How can a small protein grip a surface where greasy side chains lie among charged and polar ones? That is the problem posed by ribosome-binding factor A from Bacillota. The site spans strands, loops and helices, and a binder must cover its nonpolar patches without leaving polar groups stranded away from water. All structures and binding effects described here are computed, not measured.

The target sequence is: MADKKGRINSIITRNLCDIIMKEMQDPIVKLSSINEVKVNRDHSFAHVYVAHLQTEKTEELVNFLNKNKGFIRSRLAKSVDLYKIPDLIFVADTLYDQGAKIDNIINSWKK

The starting binder, a 71-residue minibinder, is: DWKLNQIQFFQKLFQKIVKKVQKALKEAAKEAKKGGEGGEASEKIQELVKAMQEFAETFFERMIRLMAEDD

Folding the sequences together gives this model.
């Protein structure tokens, strides 16, 4: 009970990684990572922060995962023993923004 | 193991960014040596170094968080 919030985030992260990496065959997920999961207080939503190693593909990754979020949530519900399964919201991670900033700086030098 | 996958992802991302930054800094040093404007080159280098420092801080914070999950 006392560490329920941290345990829930960890449980969701581990199971999402398994579902995405093992059950989804699209090439977009092969160089991706789930970096952080934040479940809201009433457990109705979970923000899942993801990034692709090729930073320009992170938006494609986010779109793909959100398009398939119903399937992913359904599999999550079958694989975990949680009282309430949150709706999933996939968003781009902060490292994506920082990597894009570096790319923009370097590209501005060439023009 | 999901933890190992995250560690490998962050390591690959860090190496990729370091290589890009090193290449860009080497090219900027060559242009300054060819008689480019030293003030402009210094500002560009400082901007890139600051962005790299912010990236490195986020990277290490994430690695420390991952390693703090002992057991």
């Amino acid at each position: 009970m006392a560490d329920k919030k941290g345990r829930i985030n960890s449980i969701i992260t581990r199971n999402l990684c398994d579902i995405i990496m093992k059950e989804m065959q699209d090439p977009i997920v092969k160089l991706s990572s789930i970096n952080e999961v934040k479940v809201n207080r009433d457990h109705s939503f979970a923000h899942v922060y993801v990034a692709h190693l090729q930073t320009e593909k992170t938006e494609e990754l986010v779109n793909f995962l959100n398009k398939n979020k119903g399937f992913i949530r359904s599999r999550l519900a079958k694989s975990v023993d949680l009282y309430k399964i949150p709706d999933l919201i996939f968003v781009a991670d902060t490292l994506y923004d920082q990597g894009a900033k570096i790319d923009n700086i370097i590209n501005s030098w060439k023009k | 193991d999901w933890k190992l996958n995250q560690i490998q992802f962050f390591q690959k991302l860090f190496q990729k960014i370091v290589k890009k930054v090193q290449k860009a800094l080497k090219e900027a040093a060559k242009e300054a040596k060819k008689g480019g404007e030293g003030g402009e080159a210094s500002e560009k280098i400082q901007e890139l170094v600051k962005a790299m420092q912010e990236f490195a801080e986020t990277f290490f914070e994430r690695m420390i968080r991952l390693m703090a999950e002992d057991d």

The binder lays two helices against the site. Each mutant is made from the running best and compared with it.

What does I17Y do in the binder's first helix, where the isoleucine rests against target I102?

Result: The predicted effect is positive, and this mutant becomes the running best. The tyrosine keeps the contact with target I102, extends to G99 and D103, and hydrogen-bonds to T55, D103 and the backbone of G99. Its ring probably covers surface that isoleucine cannot reach, helped by the absence of a side chain on the target glycine.

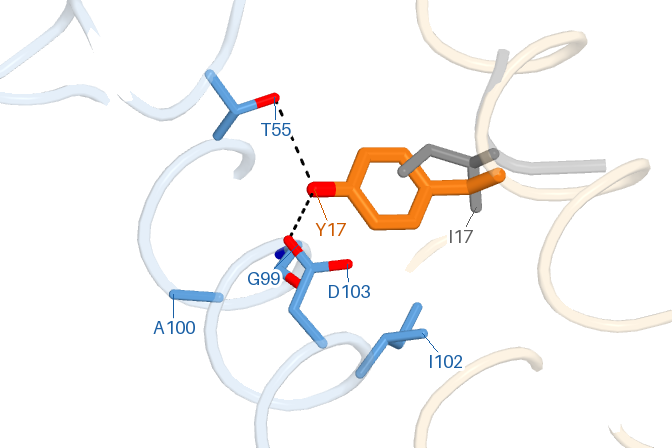
Binder I17Y near target T55, G99, I102 and D103, with the old side chain gray, the new one orange and target residues blue. Only one of the repeated predictions is pictured each time, with dashes for its possible hydrogen bonds; only those that persist from model to model count as bonds in the text.

Next door, binder K16 hydrogen-bonds to target T55. What follows from K16S?

Result: No change in affinity is predicted, and the lysine stays. The short serine makes no lasting contact with the target, which suggests that the lysine's bond is worth little.

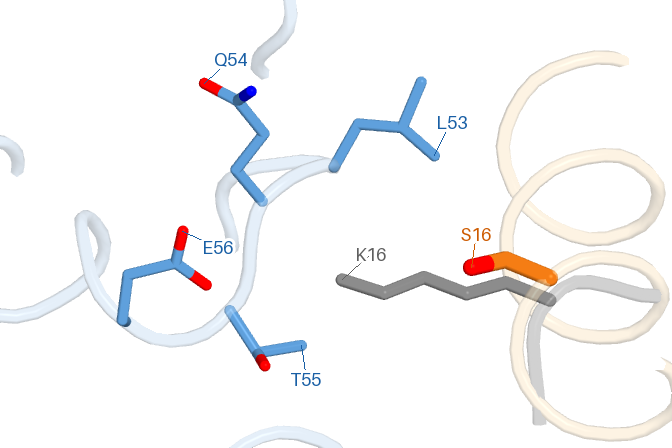
Binder K16S beside target L53, Q54, T55 and E56.

In the binder's tail, E69 hydrogen-bonds to target S10. How does E69M fare?

Result: The predicted effect is neutral, so the replacement is not kept. Methionine lies against target S10 and T13, perhaps trading a polar bond for packing of similar value.

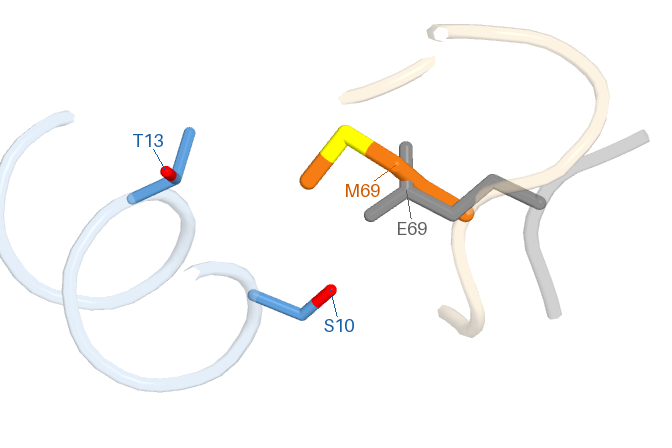
Binder E69M beside target S10 and T13.

And E69Q, which takes the charge off that same glutamate bonded to target S10?

Result: Affinity is again expected to hold steady, and the running best stands. Glutamine only grazes target S10, so neither the charge nor the original bond appears important.

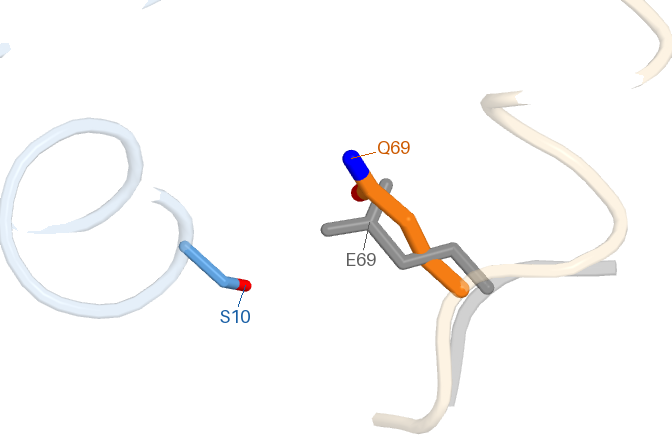
Binder E69Q beside target S10.

What happens with K16Q and R62H together? Binder K16 bonds to target T55, while R62, in the second helix, forms a salt bridge with target D93.

Result: The pair is expected to enhance affinity, and both replacements are carried forward. Q16 hydrogen-bonds to the backbone of target L53. H62 hydrogen-bonds to target D93 and also leans on L95. A compact ring that serves both a polar and a nonpolar neighbor may suit this spot, although this mutant alone cannot divide the credit.

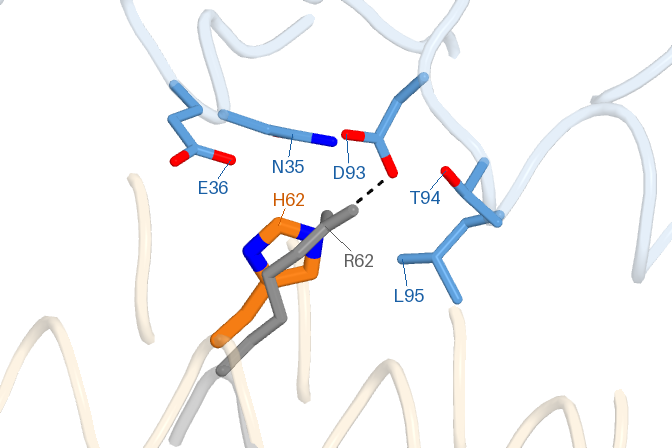
Binder R62H among target N35, E36, D93, T94 and L95.

Binder F9 lies across target S32, S33, A51, H52 and L53, and binder E47 touches target I105. What comes of F9H with E47M?

Result: The predicted effect is strongly negative, and both are discarded. H9 barely reaches target L53, and M47 only brushes I105. Other parts of the first helix loosen too: binder W2 loses target R14, while L13 and Q16 lose target L53. The likeliest explanation is that the smaller, more polar histidine cannot fill the phenylalanine's seat on the strands, though E47M may share the blame.

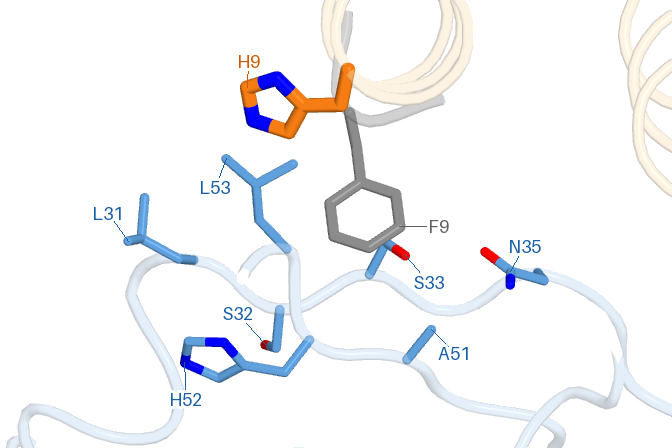
Binder F9H near target S32, S33, A51, H52 and L53.

In the second helix, binder K44 lies against target W109. What does K44M bring?

Result: Predicted affinity is about the same, and the lysine remains. Methionine touches target I105 and W109, and binder E31 also reaches W109. However, binder A24 and L48 lose that tryptophan and E47 loses I105, so the packing seems to be rearranged with no net gain.

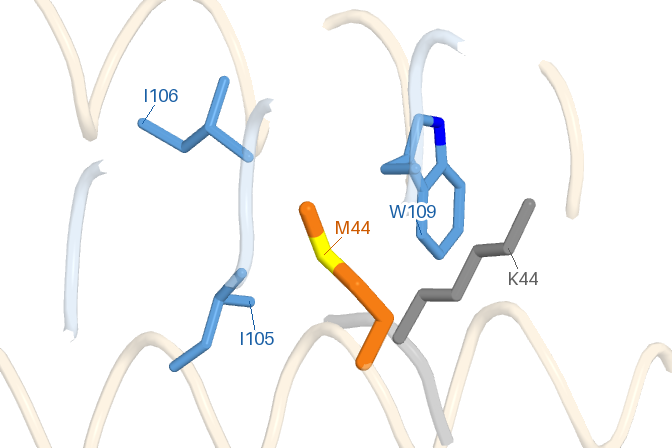
Binder K44M beside target I105, I106 and W109.

Binder Q16 bonds to the backbone of target L53. What if Q16K restores the original lysine?

Result: The predicted effect is neutral, and Q16 stays. Lysine makes the same backbone bond. Since this mutant retains H62, it points to R62H as the main source of the earlier paired gain.

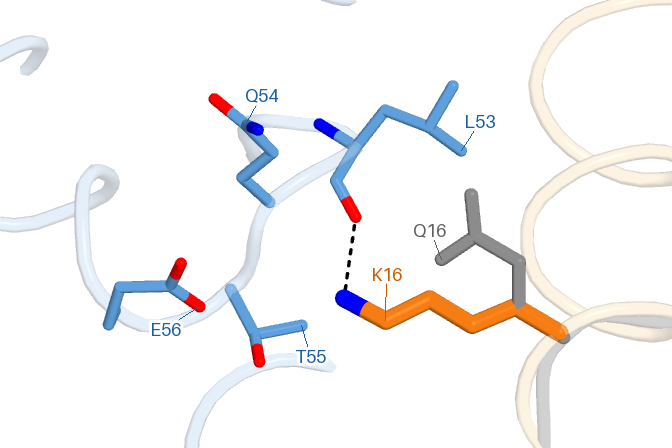
Binder Q16K beside target L53, Q54, T55 and E56.

Late in the first helix, binder A28 touches target W109. What is the effect of A28M?

Result: No clear change in affinity is expected, so it is set aside. Methionine also meets target W109, as binder E31 and A41 now do, and binder K44 bonds to target S108. Binder A24 and L48 lose the tryptophan, however, and these shifts may cancel out.

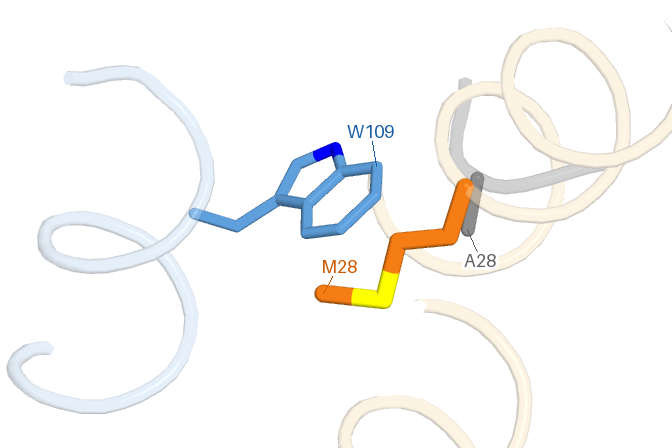
Binder A28M beside target W109.

How do E37I and E69M behave as a pair? Binder E37, in the loop between the helices, has no stable target contact, and E69 now only skims target S10.

Result: Together they are expected to enhance affinity, and both join the running best. M69 settles on target S10 and T13, while I37 stays off the target. Elsewhere, binder Q6 bonds to target S33 and H62 packs against N35 and D93, though binder L13 loses target L95. E69M alone was neutral in an earlier background, so the loop replacement or the combination may matter, but the contacts do not show how.

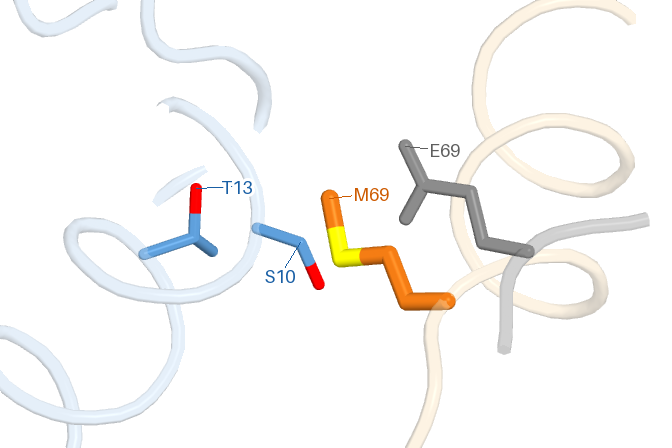
Binder E69M, made here with E37I, beside target S10 and T13.

What about A28M combined with M52F? Binder A28 touches target W109, and M52, in the second helix, hardly reaches target I102.

Result: The predicted effect is positive, and both are retained. F52 packs against target I102, and M28 against W109. As before, binder E31 and A41 gain the tryptophan and K44 bonds to target S108. Because A28M was neutral earlier, a broad ring filling the space beside I102 is a plausible cause, but M52F is never tried alone.

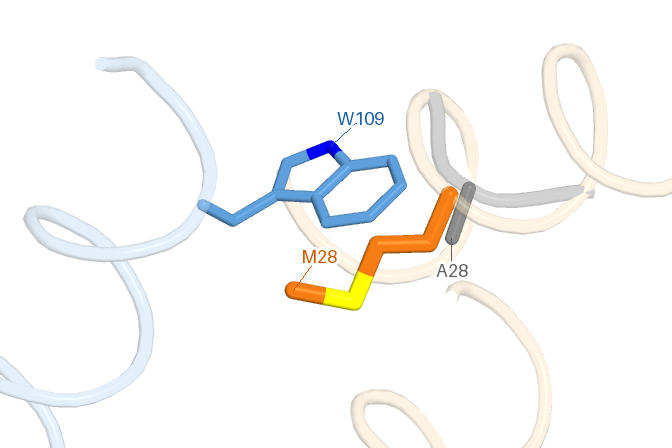
Binder A28M, made here with M52F, beside target W109.

Binder K12 rests on target L53, whereas M67, near the end of the second helix, has no persistent target contact. What do K12A and M67L do?

Result: Predicted affinity hardly moves, and neither is adopted. Alanine still touches target L53, and L67 remains off the interface. The lysine's length and charge seem unnecessary for this contact.

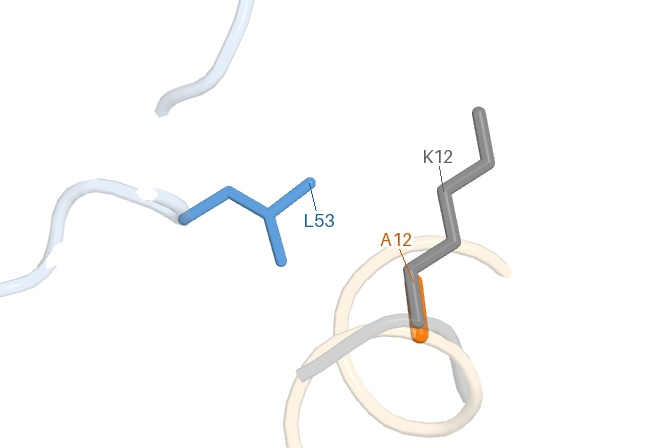
Binder K12A beside target L53.

How does K12N alter that same lysine's meeting with target L53?

Result: Here too the predicted effect is neutral, leaving K12 in place. Asparagine keeps the contact, although binder Q16 stops packing against target L53. Position 12 appears to accept quite different side chains.

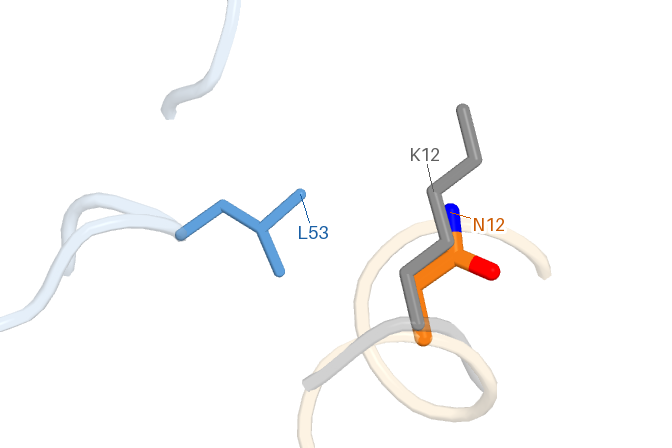
Binder K12N beside target L53.

What follows from Y17F with K44I? Binder Y17 covers target T55, G99, I102 and D103, bonding to T55 and D103. Binder K44 touches target I105 and W109 and bonds to S108.

Result: Affinity is expected to stay level, and the running best is unchanged. F17 keeps target T55, G99 and I102, I44 keeps W109, and the hydrogen bonds at both positions disappear. Binder K20 gains target I106 and E27 gains W109, while a few contacts elsewhere lapse. Unless these changes offset one another, the ring at position 17 matters more than its hydroxyl.

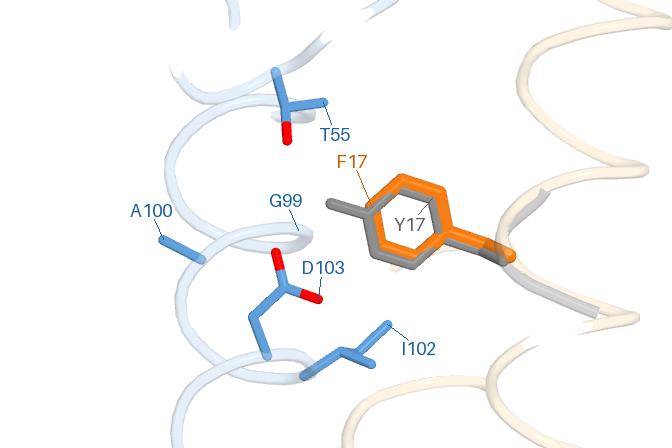
Binder Y17F near target T55, G99, I102 and D103.

Binder R65, in the second helix, packs and forms a salt bridge with target E36, while D70 in the tail just brushes target R14. How do R65H and D70E fare?

Result: This mutant is expected to reduce affinity and is dropped. H65 makes only glancing contact with target N35 and E36, and binder Q6 loses target C17. E70 forms a salt bridge with target R7. Histidine, shorter than arginine and mostly uncharged, probably cannot replace the bridge to E36, although the two replacements are not tested separately.

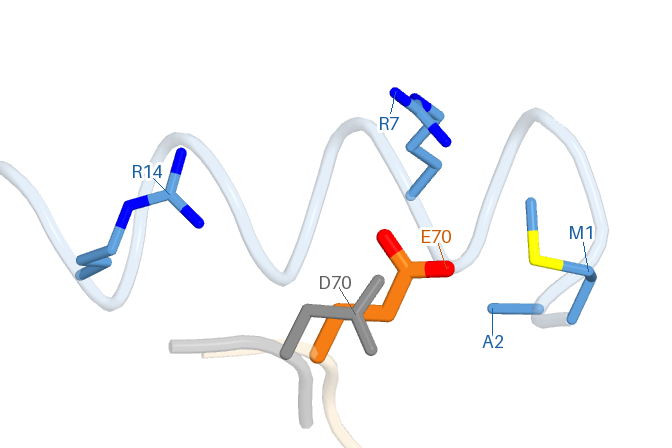
Binder D70E near target R7 and R14.

At opposite ends of the first helix, binder W2 lies on target R14 and C17, and M28 on target W109. What happens with W2Y and M28Y?

Result: The predicted effect is neutral, and neither is kept. Y2 touches target T13 and C17 and bonds to the backbone of I34. Y28 stays on target W109, which gains binder L25 and L48 but loses E31. Binder Q6 also loses packing against target C17 and S33. Gains and losses may roughly balance.

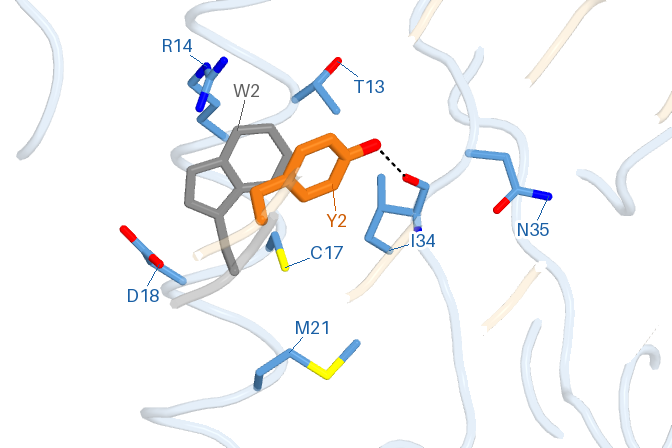
Binder W2Y near target T13, R14, C17 and I34.

In the first helix, binder F10 presses against target N35 and L95. What does F10L do?

Result: The replacement is expected to enhance affinity and enters the running best. Leucine itself scarcely touches either residue. Binder L13 regains target L95 and W2 reaches target T13, while Q6 loses target S33 and Y17 loses its bond to target T55. The smaller side chain may let the helix settle differently, but the contacts do not clearly explain the gain.

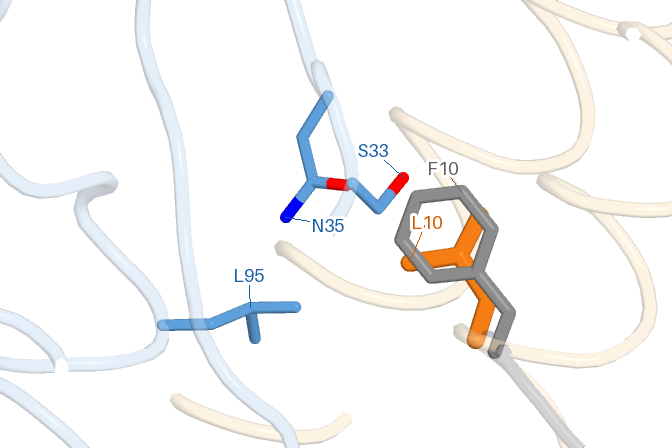
Binder F10L near target S33, N35 and L95.

In the tail, binder D70 lightly touches target S10 and R14. What comes of D70P?

Result: Predicted affinity is essentially unchanged, and the aspartate stays. Proline packs against target S10 and bonds to it through the backbone. Such contacts so near a chain end may add little.

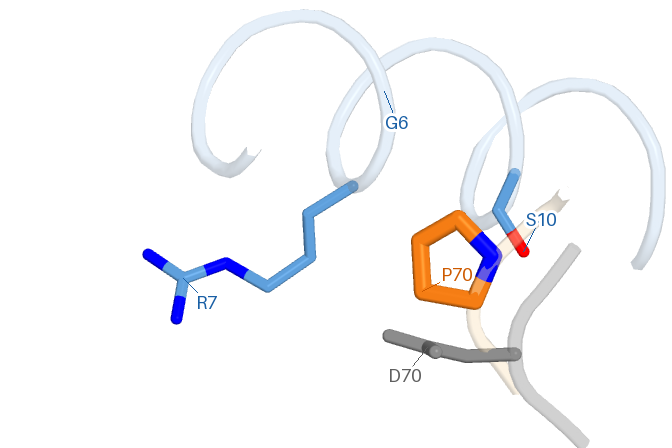
Binder D70P near target G6, R7 and S10.

The best design overall is the F10L mutant, which also carries K16Q, Y17 from I17Y, A28M, E37I, M52F, R62H and E69M. Its modelled interface is confident, and the predicted effect relative to the start is strongly positive.

Its sequence is: DWKLNQIQFLQKLFQQYVKKVQKALKEMAKEAKKGGIGGEASEKIQELVKAFQEFAETFFEHMIRLMAMDD

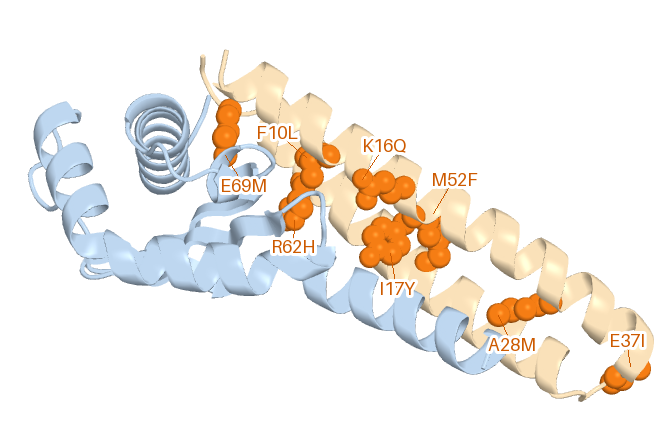
The final complex, with the target pale blue, the binder pale orange and side chains that differ from the start shown as orange spheres.

What, then, does this target want? The predictions favor aromatic rings at the heart of the interface: binder F9 over the target's strands and L53, tyrosine or phenylalanine at 17 against target G99 and I102, and probably F52 beside I102. Binder L13, L48 and F55 supply further nonpolar packing along target L95, I102, I105 and I106. At binder position 10, leucine is preferred to phenylalanine, so more bulk does not always help.

Near the target's acidic residues, the predictions favor histidine at binder position 62, meeting D93 and L95, and keeping arginine at 65 for E36. Binder positions 12, 16 and 44 tolerate varied side chains, and single replacements around target W109 or S10 make little predicted difference. I37 and M69 are favored as a pair, for unclear reasons. The changes to avoid are F9H with E47M and R65H with D70E, most likely because they give up the broad packing of F9 and the salt bridge of R65.